Client: Which surface of the target, a phage glutaredoxin, does this nanobody cover?

Consultant: In the modelled complex, it covers a short helix and the neighbouring loops. All structures and changes in binding here are computed, not measured.

Client: The target sequence is MNETKYLLFGSPTCMPCKNLKGILPVMNFEFEYKDVFENPELAAEHMVMSTPTMVKFVNGEKVATKVGQGEIMKFVDEEQNK

The starting nanobody is QVQLVESGGGLVQAGGSLRLSCAASGYTSNIFIAGWFRQAPGKEREGVAAMVIRTDTTLYADSVKGRFTISRDKGKNTVYLQMDSLKPEDTATYYCAALVPISSTSPQSHWGQGTQVTVSS

Here is the predicted structure of the unmutated complex.
């Protein structure tokens, strides 16, 4: 059984991050939100230099990184139509 | 308003070393995270090394661990990438990036223009 996990990196005043935090649950898309100010080492570990950034893991291994609301929404749509 | 300028790239033989510098100017006093990325022709840009400035915590891509070292000069707004034991697969354009808070809750990223590193066999 493959374990898939999504992290969404964001910041408190980032409007695209707020938009994603509101939209993704309505689409029944499961993710974990990570504030870059509260999690600087985790952000640096995954080379996150802008928000929003989504990182996908499969069985603990990073398999995709998407930057920006538009690319993230496209990615989520693709993930849900598989 | 933040400008990043990379330098130190060039041609080097496999096994050799180079040191890249990233000089930051403008309103730079509180770089939060600094990092180095690289992009080879026909490939996506990938992260190489990053540093959390307040704690000096360093993180590296697996492909460069033990060979590359990110560091900084605390007084000069300059971040370095020391590259040792270079391999032809390290050939790429190297970019410096900095995450700079405009406020405590509104980070902004800045990128340099890139410097070429070519490693010959």
């Amino acid at each position: 059984m493959n374990e898939t996990k999504y992290l969404l990196f964001g910041s408190p005043t980032c409007m695209p991050c707020k938009n994603l935090k509101g939209i993704l649950p309505v689409m029944n898309f499961e993710f974990e939100y990570k504030d870059v100010f509260e999690n600087p080492e985790l952000a640096a570990e995954h080379m996150v230099m802008s928000t929003p950034t989504m990182v996908k893991f499969v069985n603990g291994e990073k398999v995709a990184t998407k930057v920006g609301q538009g690319e993230i929404m496209k990615f989520v749509d693709e993930e849900q139509n598989k | 308003q933040v400008q990043l300028v990379e330098s130190g790239g060039g041609l080097v033989q496999a096994g050799g070393s180079l040191r890249l510098s990233c000089a930051a100017s403008g309103y730079t006093s509180n770089i939060f995270i600094a990092g180095w990325f690289r992009q080879a022709p026909g490939k996506e840009r990938e992260g190489v090394a990053a540093m959390v400035i307040r704690t000096d915590t360093t993180l590296y891509a697996d492909s460069v661990k033990g060979r590359f070292t990110i560091s900084r000069d605390k007084g000069k707004n300059t971040v370095y990438l020391q590259m040792d034991s270079l391999k032809p697969e390290d050939t790429a354009t190297y970019y410096c990036a900095a995450l700079v808070p405009i406020s405590s809750t509104s980070p902004q990223s800045h990128w340099g223009q890139g410097t070429q590193v070519t490693v010959s066999s």

With each chain numbered sequentially, what does S103I/S104R in CDR3 do in the first round?

Consultant: It ranks about level with the start. Neither design is placed reliably on the target, so contacts cannot be compared, and the start remains the best design so far.

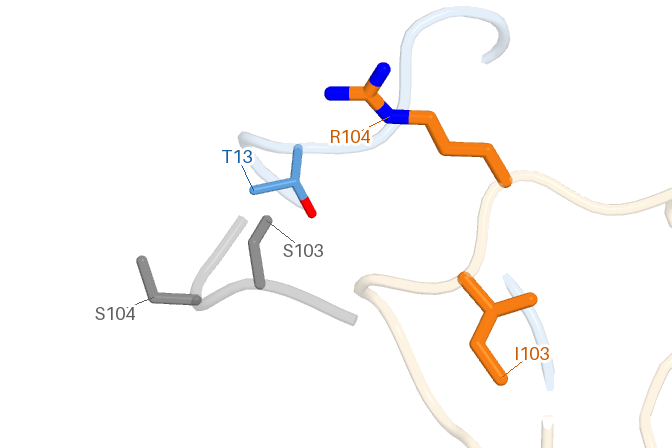
S103I/S104R near target T13, with the old binder overlaid on the new pose, old side chains gray, new ones orange and target residues blue. The close-ups each come from a single predicted structure, whose polar contacts are dashed; a bond that most other predictions lack is treated as absent in the text.

Client: What about R54S/T55S in CDR2?

Consultant: The ranking is essentially unchanged. The pair removes a positive charge and shortens both side chains, but the binding position stays uncertain. We keep the start.

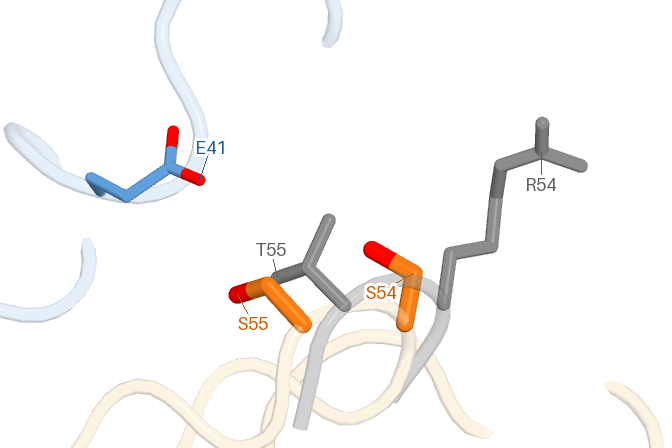
R54S/T55S with target E41.

Client: And S109L in CDR3?

Consultant: That is expected to be a weaker binder. Leucine replaces a small hydroxyl side chain with a larger, greasy one, but without a dependable pose the cause is unclear.

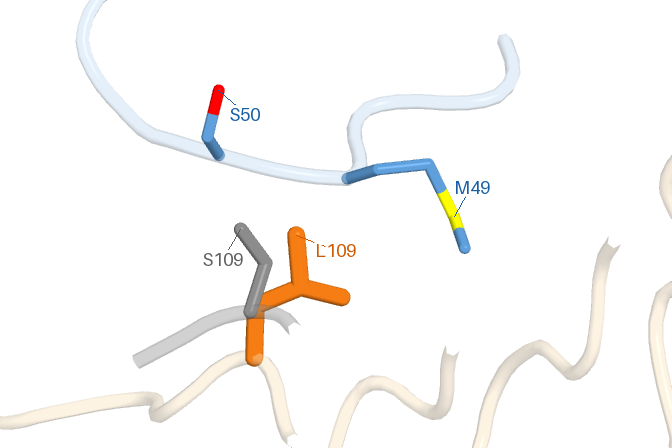
S109L with target M49 and S50.

Client: How does L99N/T105H in CDR3 fare?

Consultant: It ranks lower than the start. One position becomes polar and the other gains a ring. The pose is still unresolved, and neither mutation can be blamed alone.

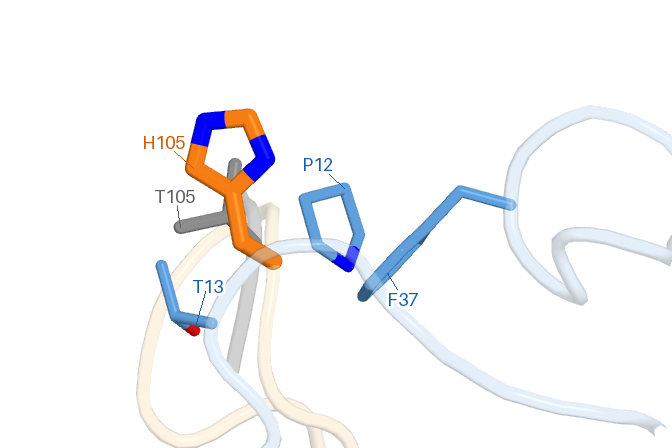
T105H with target P12, T13 and F37.

Client: What does T57V do in CDR2?

Consultant: The ranking hardly moves. Valine keeps threonine's branched shape while trading its hydroxyl for a methyl, and the placement remains uncertain. The start stays.

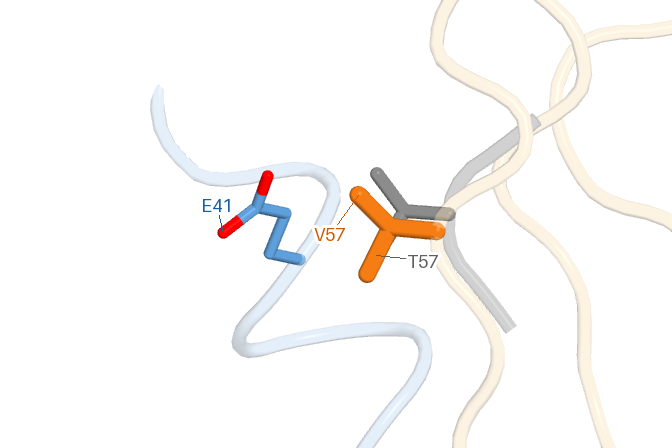
T57V with target E41.

Client: And F32M in CDR1?

Consultant: It ranks higher and becomes the best design so far. A credible pose appears, with binder M32 resting against target F37. Methionine is hydrophobic but flexible, so it may fit beside that ring more easily than a rigid phenylalanine.

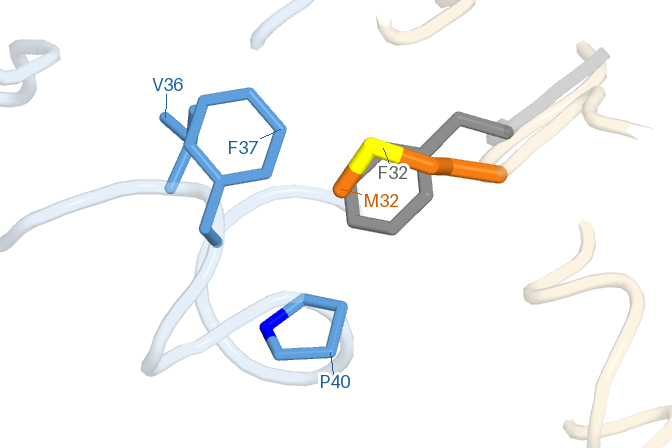
F32M with target V36, F37 and P40.

Client: With M32 carried forward, what about S109D?

Consultant: The prediction is a weaker binder. Serine grazes target M49 and S50, whereas aspartate makes no lasting contact. Binder I33 loses target P40, and binder T105 loses target P12 and its hydrogen bond to T13. Binder A97 gains target M49, and binder L99 gains target V36 and S50. A charge may be unwelcome beside the methionine.

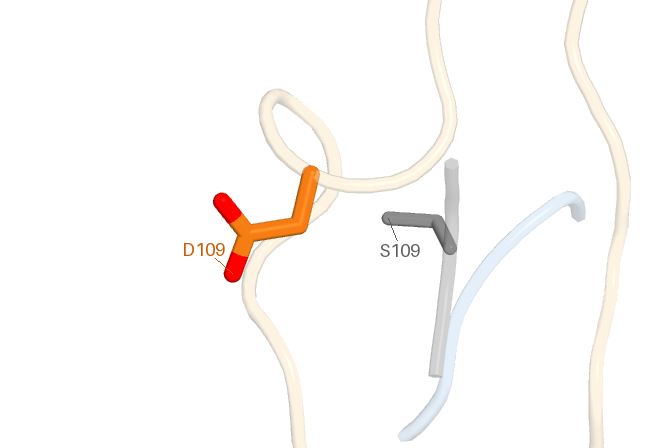
S109D, with the old binder overlaid on the new pose.

Client: And S109P at the same position?

Consultant: It ranks about even with the best design so far and is not kept. Proline sits more closely against target M49, binder A97 also reaches it, and binder M32 and L99 gain target V36. Binder I33 and T105 suffer the same losses as with aspartate, so those losses alone cannot explain the previous round's drop.

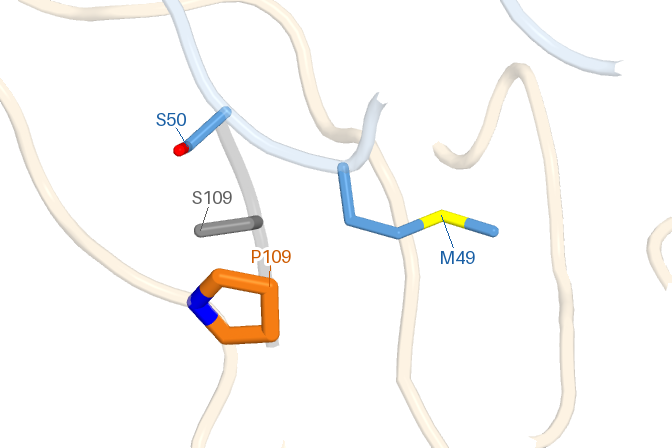
S109P with target M49 and S50.

Client: What happens with T55I/S109T?

Consultant: The pair ranks lower. Binder T55 had been brushing target E41, and binder S109 target M49 and S50, but now the pose is unreliable. Both positions get bulkier and one loses its hydroxyl, so either mutation could be responsible.

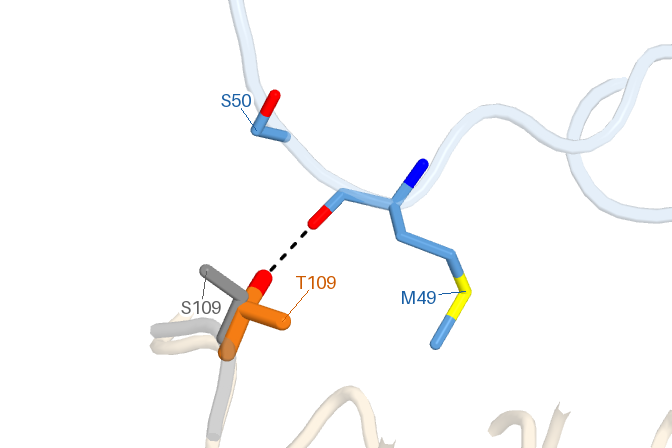
S109T with target M49 and S50.

Client: How about P107V in CDR3?

Consultant: We expect a stronger binder, and it becomes the best design so far. Proline lies against target S11 and F37, while valine lies against V36 and F37, a more hydrophobic pairing. Binder A97 gains target M49, and binder T105 adds a hydrogen bond to target T13. Removing proline's constraint may help the loop settle.

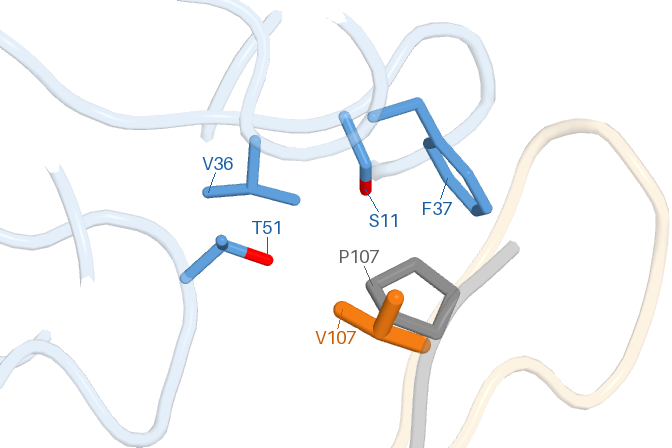
P107V with target S11, V36, F37 and T51.

Client: On top of M32 and V107, what does I33Q do in CDR1?

Consultant: It ranks far lower. Isoleucine nestles against target A43, A44 and M49. Glutamine keeps A44 and M49 and hydrogen-bonds to the backbone of target V48, but loses A43. The new bond probably cannot repay the cost of putting a polar amide in a hydrophobic patch.

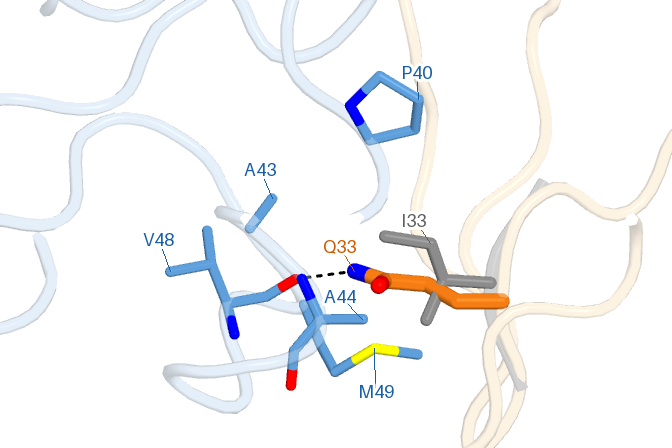
I33Q with target P40, A43, A44, V48 and M49.

Client: And T105D?

Consultant: That mutation is expected to give a weaker binder. Aspartate preserves the packing against target P12 and T13 and the backbone hydrogen bonding to T13, but threonine's additional hydrogen bond to T13 disappears. Binder A97 also loses target M49. The neutral hydroxyl seems better suited here than a carboxylate.

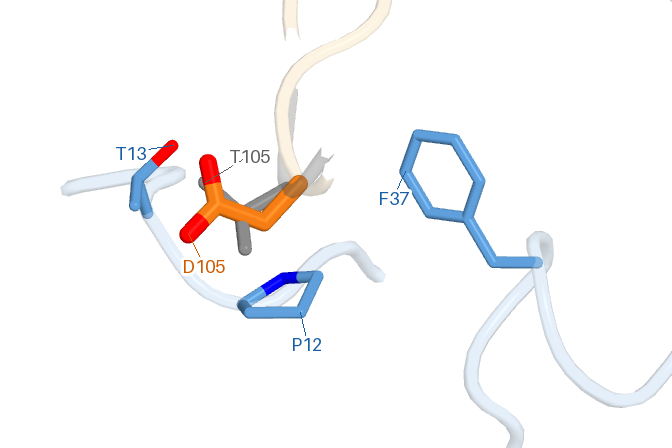
T105D with target P12, T13 and F37.

Client: What about M32H?

Consultant: A much weaker binder is predicted. Methionine touches target F37 and P40, while histidine leaves no trustworthy pose. Since phenylalanine also leaves the pose uncertain, this spot may prefer a flexible hydrophobic chain to a ring.

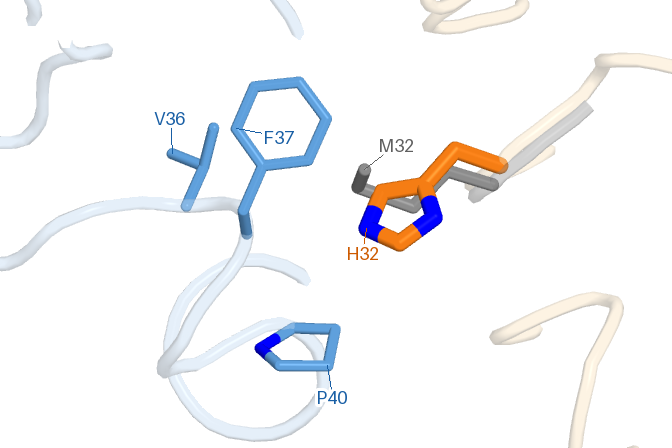
M32H with target V36, F37 and P40.

Client: And S106I/V107Y in CDR3?

Consultant: It ranks far below the best design so far. Binder S106 had been skimming target S11, T13 and F37, with binder V107 against target V36 and F37. Enlarging both leaves the placement uncertain. Crowding is plausible, though the mutations cannot be separated.

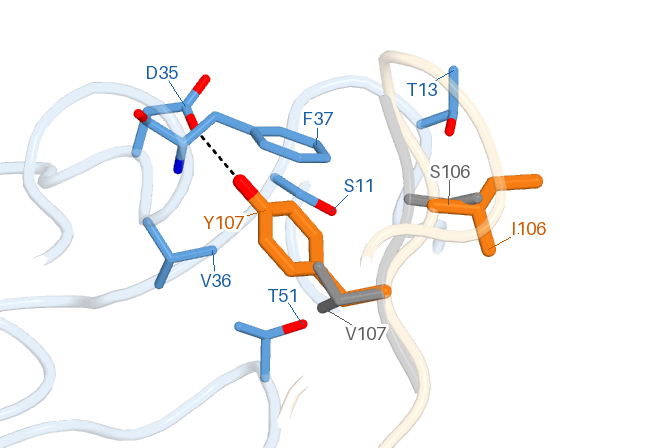
S106I/V107Y with target S11, T13, D35, V36, F37 and T51.

Client: What does G35S do in CDR1?

Consultant: It ranks much the same and is not carried forward. Serine presses against target M49, which glycine only grazes. Binder S109 and W111 also gain packing there, and S109 hydrogen-bonds to its backbone, but binder I33 and A97 lose it. The methionine seems to exchange partners without a net benefit.

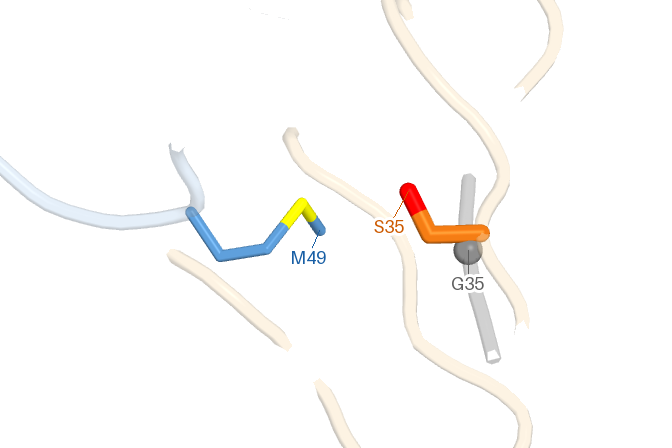
G35S with target M49.

Client: How does T55S/Q108S do?

Consultant: This pair ranks higher and is the new best design so far. Binder S55 hydrogen-bonds to target E41, which threonine only brushes, and binder S109 gains a hydrogen bond to the backbone of target M49. Position 108, in CDR3, makes no persistent contact either way. The E41 bond is a plausible contributor, but neither mutation is isolated, and the earlier round with T55S also changed R54 and lacked a dependable pose.

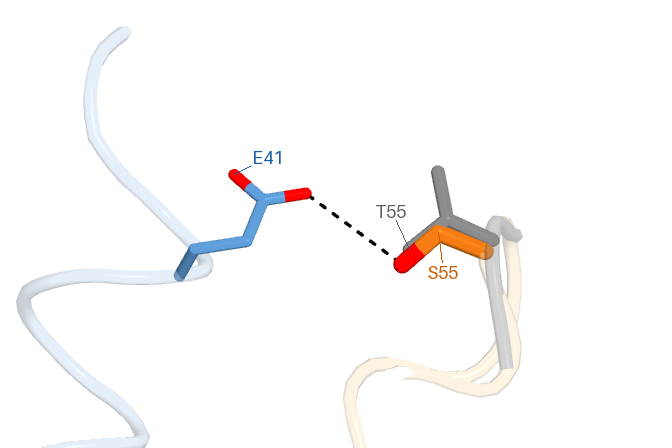
T55S with target E41.

Client: Keeping both serines, what about P101A in CDR3?

Consultant: It is expected to be a stronger binder and is carried forward. Alanine touches target F37 just as proline does, so the benefit may be indirect. Binder I33 and R54 gain target P40, and R54 forms a salt bridge with target E41, while binder M32 loses P40 and binder A97 loses target M49. A less constrained loop may let the nanobody reseat itself.

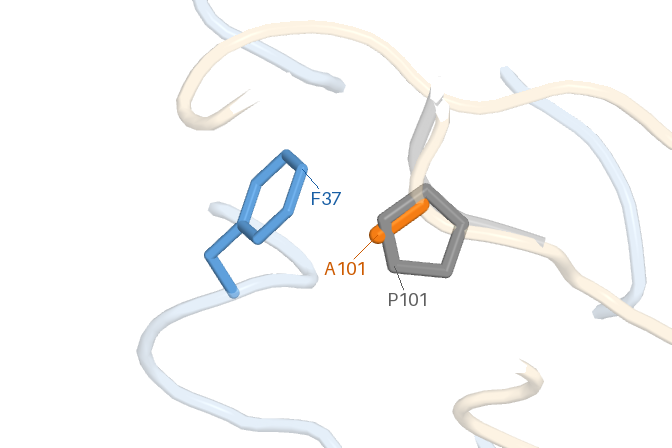
P101A with target F37.

Client: Which design is best overall?

Consultant: The one with F32M/T55S/P101A/P107V/Q108S, which ranks far higher than the start and has a confidently predicted interface.

Its sequence is QVQLVESGGGLVQAGGSLRLSCAASGYTSNIMIAGWFRQAPGKEREGVAAMVIRSDTTLYADSVKGRFTISRDKGKNTVYLQMDSLKPEDTATYYCAALVAISSTSVSSHWGQGTQVTVSS

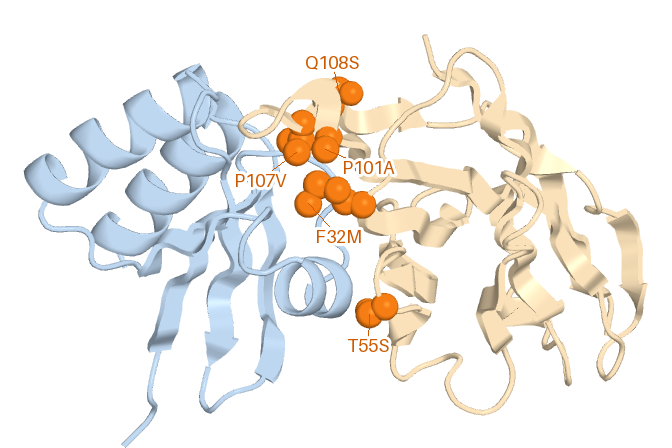
The whole final complex, with the target pale blue, the binder pale orange and side chains that differ from the start as orange spheres.

Client: So what does this target want from a binder?

Consultant: The predictions favor a hydrophobic centre with polar contacts around it. Target F37 takes modest nonpolar side chains: binder M32, A101 and V107. Binder I33 covers target P40, A43, A44 and M49, with binder L99 and the binder's own framework F37 also meeting M49. Binder A50, V52, T57 and L59 line the target's helix, though their individual importance is not established.

At the edges, the predictions favor a positive R54 and a small hydroxyl at 55 facing target E41, threonine at 105 bonding to target T13, and serine at 109 reaching the backbone of target M49, although proline is tolerated there. They disfavor rings at binder position 32, a polar amide at 33, aspartate at 105 or 109, leucine at 109, and added bulk at 106 and 107 together.